The target is 7,8-dihydroneopterin aldolase from Hyphomicrobiales, an enzyme of folate biosynthesis. The site on it is made up of part of a helix, the strand that follows, and a largely hydrophobic loop from later in the chain.

Target sequence: MSATDRLVLKDLAIFARHGLFDAEAELGQRFYIDVTVHADLSYAENADEADGTVNWADLVEVTTTAFTERRYKLIEAATAAIAKAVLAHFDRATHVRVEVRKPSAPIEALFAYTSVIIERDRA

The starting design is a helical minibinder of 84 residues: GLKAAYDRAVNAANEYIRLAPDSSVAKLFKVRLKNLKLLYDFMQDNGITDGSSGEEDLKYKARLREAAGQIETQAKAQLRKLRQ

Binder helix 2 runs from target Ala23 and Leu27 along the loop at Pro106 to Leu110. Helix 3 reaches from target Ala112 across the strand at Arg30 and Tyr32 to Glu26. All structures and binding effects described here are computed, not measured. Each step is made on the best design so far and compared with it, and substitutions are carried forward only where stated.

In step 1, p.Glu66Arg yields a binder predicted to be about equivalent to the starting design. Binder Glu66, on helix 3, forms a salt bridge with target Arg30 and both hydrogen-bonds to and lies against target Tyr32. Arginine only grazes that tyrosine, while binder Asn35 gains a hydrogen bond to the backbone of target Ala109. The glutamate's contacts appear dispensable.

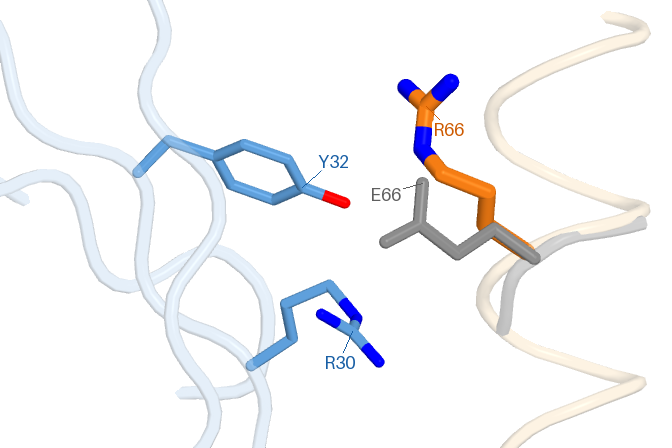
The p.Glu66Arg substitution beside target Arg30 and Tyr32, with the old side chain gray, the new one orange and target residues blue. These views use one predicted model apiece and draw its polar contacts as dashes; the discussion ignores those that don't recur across predictions.

After p.Glu66Trp in step 2, the binder is expected to bind much as before. The indole rests against target Arg30 and Pro103, and binder Gln74 stops packing against target Leu27. Nonpolar contact may make up for the glutamate's lost polar bonds.

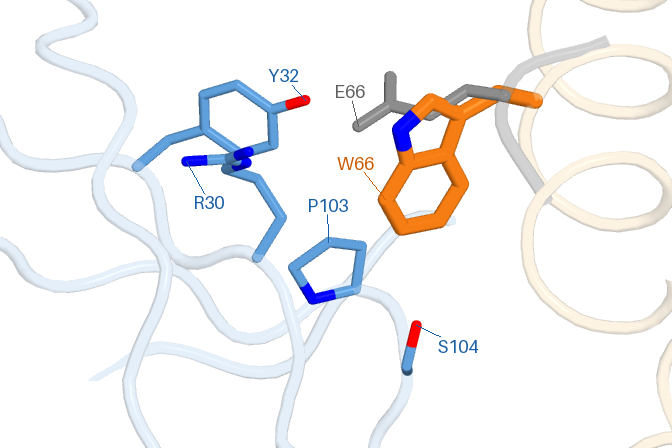
The p.Glu66Trp substitution with target Arg30, Tyr32, Pro103 and Ser104.

In step 3, the p.Gln78His variant's predicted grip on the target is looser than before. On helix 3, histidine keeps the glutamine's contact with target Leu27 and adds one with Glu26, but binder Gln70 loses its hydrogen bond to target Ser104. That loss may outweigh the added contact.

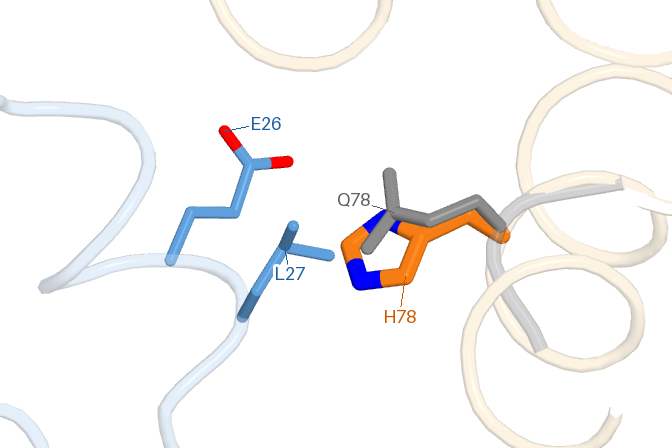
The p.Gln78His substitution with target Glu26 and Leu27.

Step 4, p.Ala5Leu/p.Leu28Phe/p.Arg32Tyr, is computed to be roughly affinity-neutral. Binder position 5, on helix 1, has no lasting target contact either way. On helix 2, Phe28 keeps the leucine's partners and adds target Phe21 and Pro106, while binder position 32 stays peripheral. Binder Gln78 gains a hydrogen bond to target Glu26, and binder Gln74 loses one to the target's Leu27 backbone.

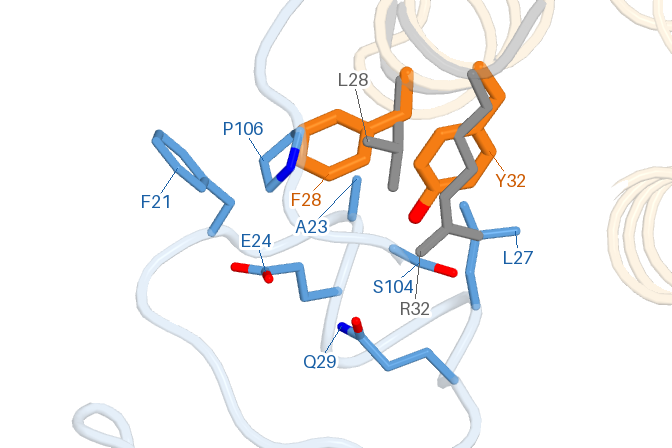
The p.Leu28Phe/p.Arg32Tyr substitutions near target Phe21, Leu27, Ser104 and Pro106.

In step 5, p.Lys34Glu/p.Phe42Met/p.Glu66Phe gives about the same modelled affinity as the best design so far. On helix 2, Glu34 still touches target Glu108 but loses the lysine's salt bridge, and Met42 takes over the contact with target Leu110. Binder Phe66 trades polar bonds for contact with target Arg30 and Pro103. Neither lost salt bridge seems essential, though opposing effects could cancel.

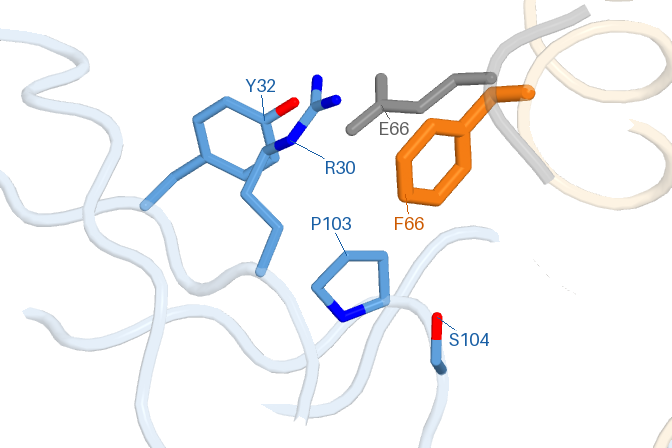
The p.Glu66Phe substitution with target Arg30, Tyr32, Pro103 and Ser104.

After p.Arg63Leu in step 6, the binder is predicted to bind more loosely. Binder Arg63, on helix 3, lies against target Ala112 and hydrogen-bonds to the backbone of Phe111. Leucine keeps only the Ala112 contact. Losing a polar partner for the loop probably costs more than is recovered by a new bond from binder Asn35 to the target's Ala109 backbone.

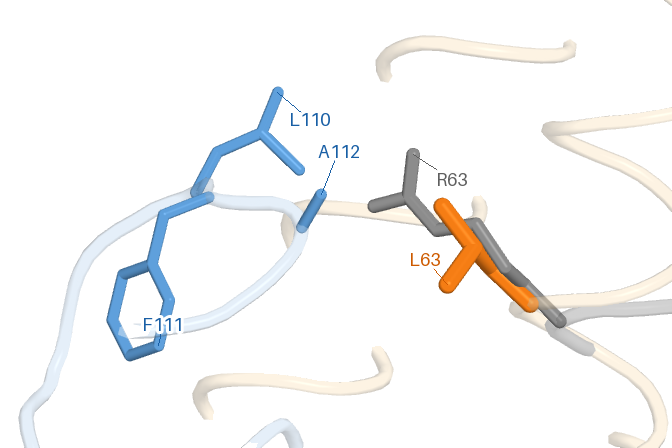
The p.Arg63Leu substitution with target Leu110, Phe111 and Ala112.

In step 7, the p.Asn35Arg variant's computed grip is tighter than before, and the substitution is carried forward. Binder Asn35, on helix 2, hydrogen-bonds to the backbone of target Ile107. Arginine instead bonds to the backbone at target Pro103, Ala105, Ala109 and Phe111, and leans on Phe111. Its long reach and multiple donors plausibly let it gather the loop's carbonyl oxygens, even as binder Arg63 loses its own bond to target Phe111.

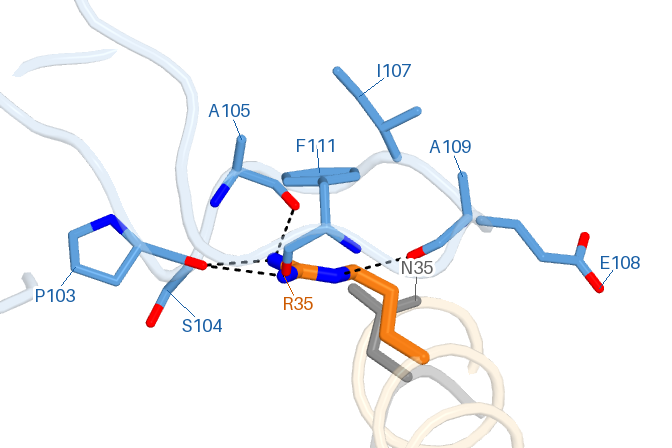
The p.Asn35Arg substitution with target loop residues including Pro103, Ala105, Ile107, Ala109 and Phe111.

Step 8, p.Lys34Leu/p.Arg35His/p.Arg63Gly, is predicted to be strongly affinity-reducing. Binder Leu34 still meets target Glu108, but His35 only brushes the loop, without the arginine's backbone bonds, and Gly63 gives up target Ala112. The shorter side chain at binder position 35 is a likely cause, although the three effects are not separated.

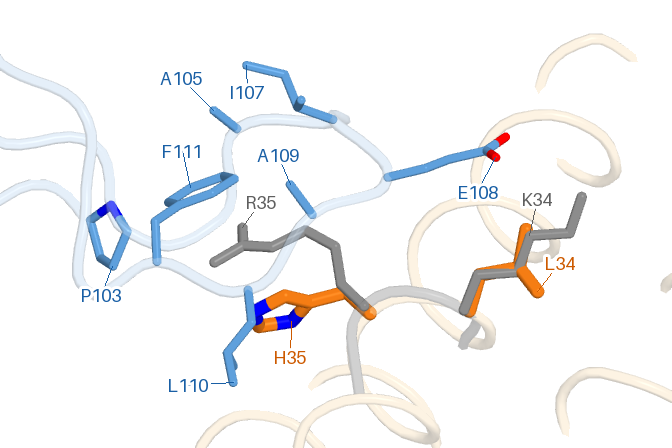
The p.Lys34Leu/p.Arg35His substitutions near target Pro103, Ala105, Glu108, Ala109 and Phe111.

In step 9, p.Phe42Met yields a binder modelled as comparable to the best design so far. Both side chains sit against target Leu110, which suggests that a flexible hydrophobic group serves as well here as an aromatic ring.

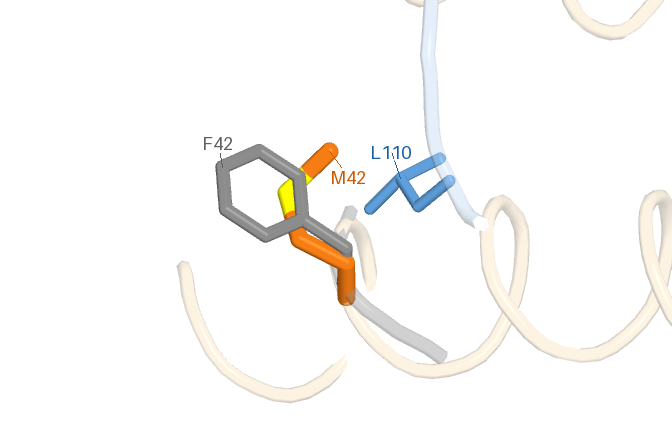
The p.Phe42Met substitution with target Leu110.

After p.Gln74Ser in step 10, the binder is expected to bind tighter, and the serine is kept. Binder Gln74, on helix 3, hydrogen-bonds to the backbone of target Leu27 and Gly28, whereas serine hardly reaches Leu27. Elsewhere, binder Arg32, Arg63 and Gln70 gain bonds to the backbone of target Gly28, Phe111 and Arg30 respectively, while binder Leu28 leaves target Pro106. The smaller residue may let other side chains settle more favorably.

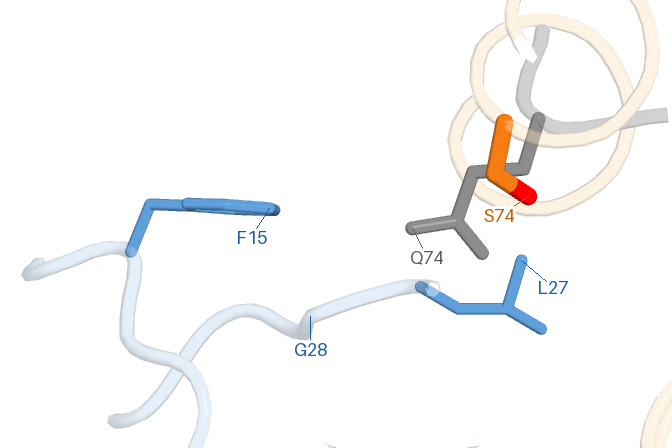
The p.Gln74Ser substitution with target Phe15, Leu27 and Gly28.

In step 11, the p.Leu38Lys/p.Gln78Glu/p.Lys81Ser variant's modelled grip is far looser than before. Binder Lys38, on helix 2, keeps the leucine's contact with target Ala109 and adds Glu108. Binder Glu78 replaces a hydrogen bond to target Glu26 with a nearby like charge, and binder Ser81 loses the salt bridge to that same residue. The backbone bonds made by binder Arg32 and Arg63 also go. Repulsion at target Glu26 plausibly contributes, but no substitution is isolated.

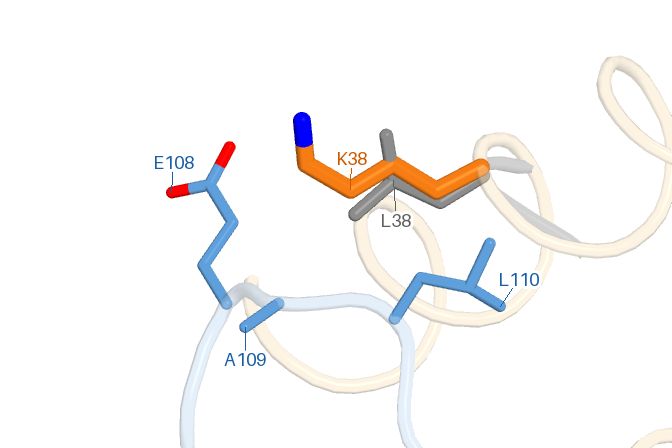
The p.Leu38Lys substitution with target Glu108, Ala109 and Leu110.

Step 12, p.Leu28Met/p.Arg32Tyr/p.Gln70Phe, is computed to be affinity-enhancing, and all three are carried forward. Binder Met28 keeps target Ala23 and Leu27, drops Glu24, and reaches Phe21 and Pro106. Binder Tyr32 rests on target Pro106, replacing the arginine's contacts with Leu27 and Gly28. On helix 3, Phe70 gives up the glutamine's backbone bond and packing at target Arg30 to lie against Gln29 and Ser104. Broader nonpolar contact may explain the gain, which belongs to the set as a whole.

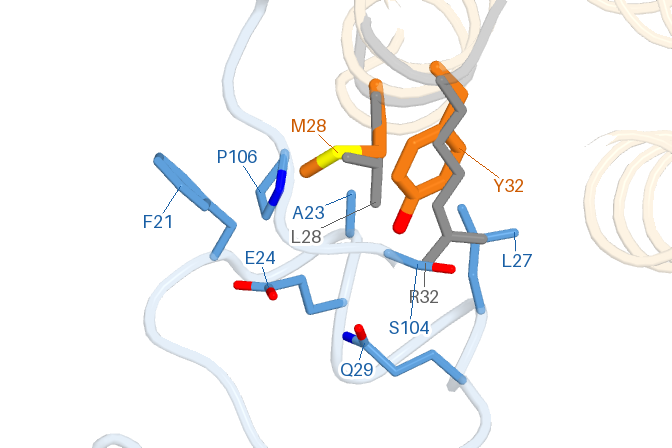
The p.Leu28Met/p.Arg32Tyr substitutions near target Phe21, Ala23, Leu27 and Pro106.

In step 13, p.Arg63Gln gives predicted binding on a par with the best design so far. At this point binder Arg63 only lies against target Ala112. Glutamine exchanges that contact for a hydrogen bond to the target's Phe111 backbone, apparently an even trade.

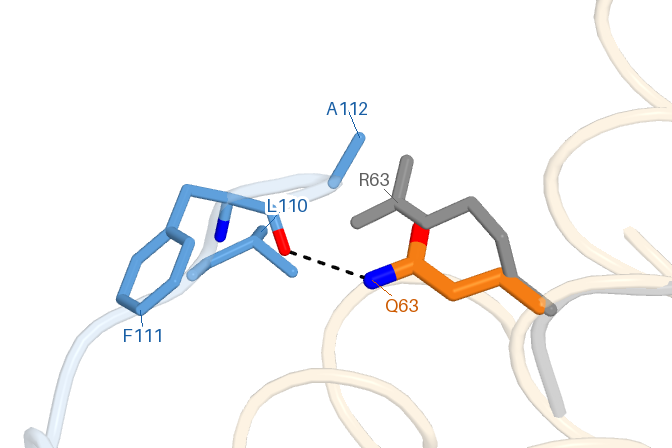
The p.Arg63Gln substitution with target Leu110, Phe111 and Ala112.

After p.Phe29Trp/p.Tyr32Ile/p.Leu39Ala in step 14, the binder is expected to bind far more loosely. All three lie on helix 2. Binder Trp29 and Ile32 retain the contacts with target Leu27 and Pro106 respectively, but binder Ala39 scarcely reaches target Leu110, against which the leucine sits. Binder Gln78 also loses its hydrogen bond to target Glu26. Uncovering the loop's leucine is one plausible cause, and a poorer fit of the other two side chains is another.

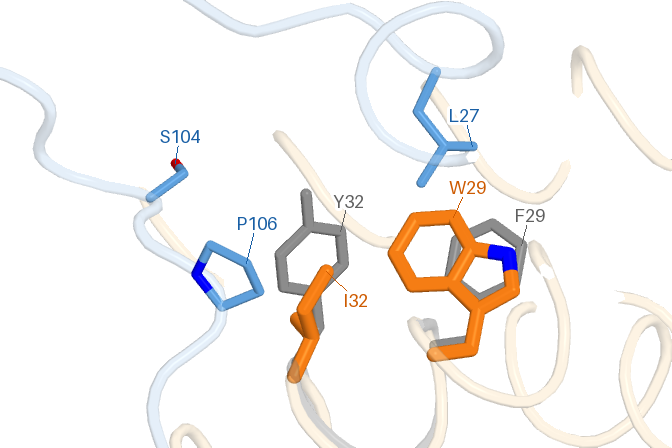
The p.Phe29Trp/p.Tyr32Ile substitutions with target Leu27, Ser104 and Pro106.

In step 15, the p.Glu66Asp variant's predicted grip is essentially no tighter or looser than before. The shorter aspartate loses the hydrogen bond and packing with target Tyr32 and finds no stable replacement, again suggesting that this binder position contributes little.

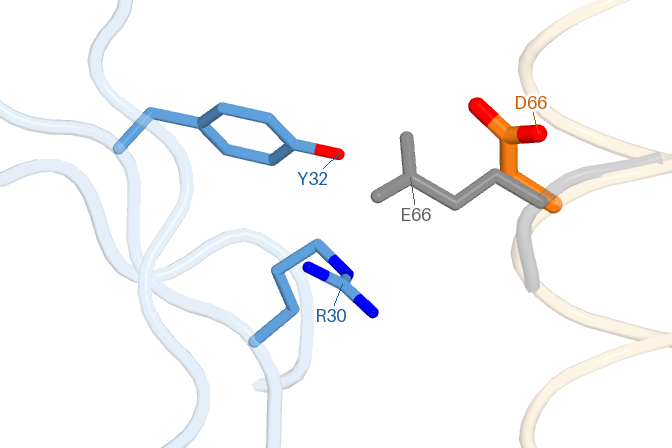
The p.Glu66Asp substitution with target Arg30 and Tyr32.

Step 16, p.Arg35Asn, is modelled as affinity-reducing. Restoring the original residue swaps the bonds to target Pro103, Ala105, Ala109 and Phe111 for the earlier one to the Ile107 backbone, and binder Tyr32 loses contact with target Pro106. The reversal indicates that the arginine still matters after the intervening changes.

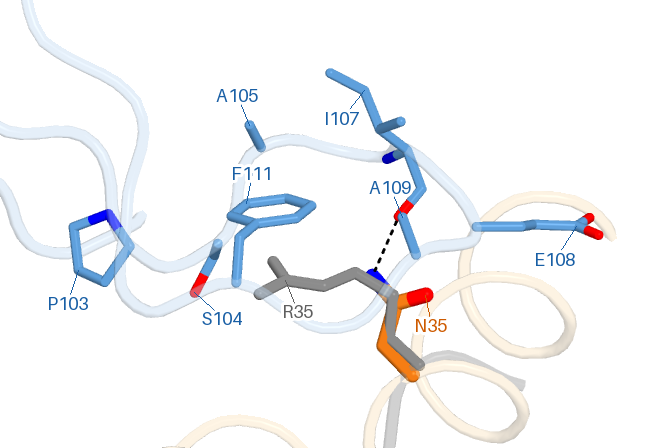
The p.Arg35Asn substitution near target Pro103, Ala105, Ile107, Ala109 and Phe111.

In step 17, p.Arg63Tyr yields what is predicted to be a looser binder. Tyrosine meets target Ala112 just as arginine does, so the contacts do not explain the result. Together with the leucine and glutamine variants, it suggests a preference for a flexible polar side chain.

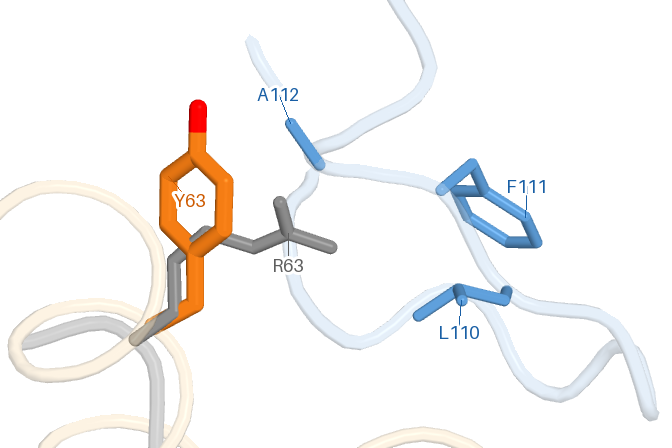
The p.Arg63Tyr substitution with target Leu110, Phe111 and Ala112.

After p.Lys34Gln/p.Glu66Asp/p.Phe70Leu in step 18, the binder is computed to bind more loosely. Binder Gln34 stays against target Glu108, and binder Asp66 lets go of target Tyr32. Binder Leu70 keeps target Gln29 but loses Ser104. Elsewhere, binder Tyr32 leaves target Pro106, and binder Arg35 adds a bond to the target's Ile107 backbone. Since the aspartate alone is tolerated, suspicion falls on the other two substitutions, particularly the loss of the ring.

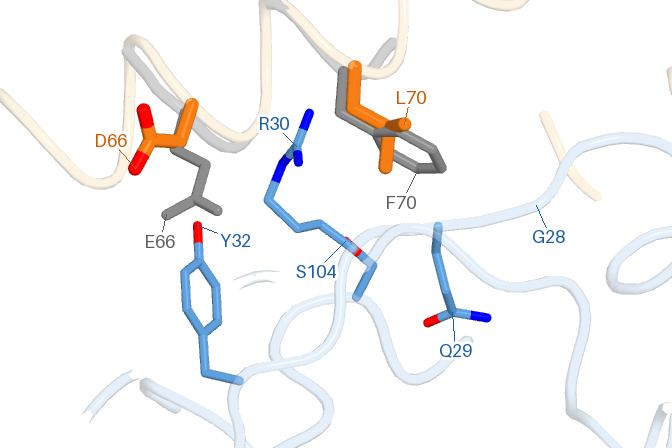
The p.Glu66Asp/p.Phe70Leu substitutions near target Gln29, Arg30, Tyr32 and Ser104.

In step 19, the p.Ser24Glu variant's expected grip is about the same as before. Serine and glutamate alike only skim target Ala23 from helix 2, so the added charge probably remains in solvent at the rim of the interface.

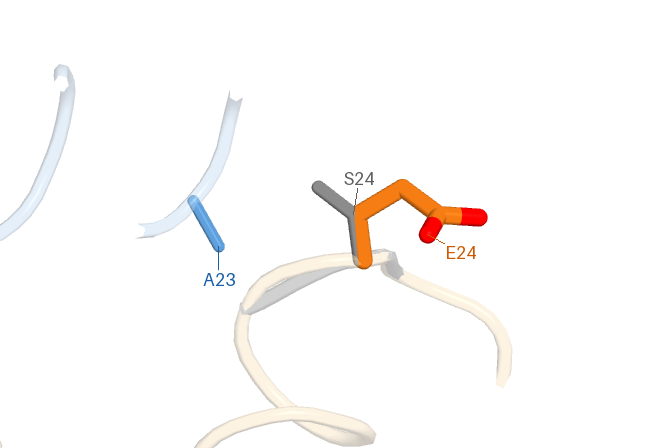
The p.Ser24Glu substitution with target Ala23.

The best design overall is the one from step 12, which carries p.Leu28Met/p.Arg32Tyr/p.Asn35Arg/p.Gln70Phe/p.Gln74Ser. It is predicted to bind far better than the starting design, and its interface is modelled with confidence.

Final sequence: GLKAAYDRAVNAANEYIRLAPDSSVAKMFKVYLKRLKLLYDFMQDNGITDGSSGEEDLKYKARLREAAGFIETSAKAQLRKLRQ

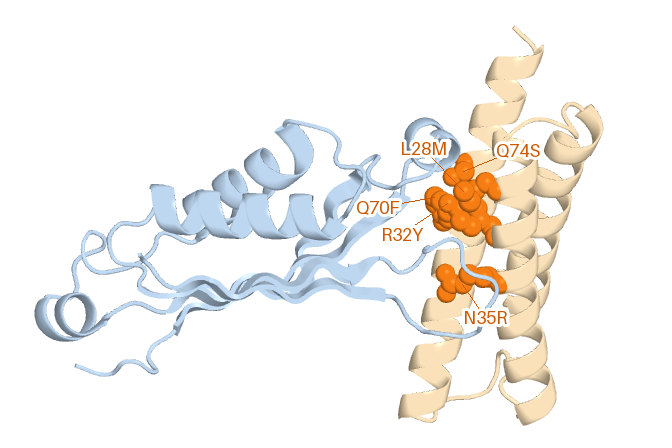
The whole final complex, with the target pale blue, the binder pale orange and side chains that differ from the start as orange spheres.

Against this target, the predictions most clearly favor arginine at binder position 35, donating hydrogen bonds to the backbone of the target loop from Pro103 to Phe111. They also favor a small serine over glutamine at binder position 74, and Met28, Tyr32 and Phe70 as a group, covering target Phe21, Pro106, Gln29 and Ser104. The best design retains hydrophobic cover from binder Val25 and Phe29 over target Leu27, and from binder Leu38, Leu39 and Phe42 over target Ala109 and Leu110. Binder position 63 does best with arginine or glutamine, while Gln78 and Lys81 offer complementary partners to target Glu26.

Binder position 66 accepts varied chemistry, position 42 tolerates methionine, and position 24 tolerates glutamate. The predictions disfavor asparagine at binder position 35, leucine or tyrosine at 63, and histidine at 78. Less certainly, because the evidence comes from combined substitutions, they argue against histidine at binder position 35, smaller hydrophobic residues at 39 and 70, and a negative charge facing target Glu26.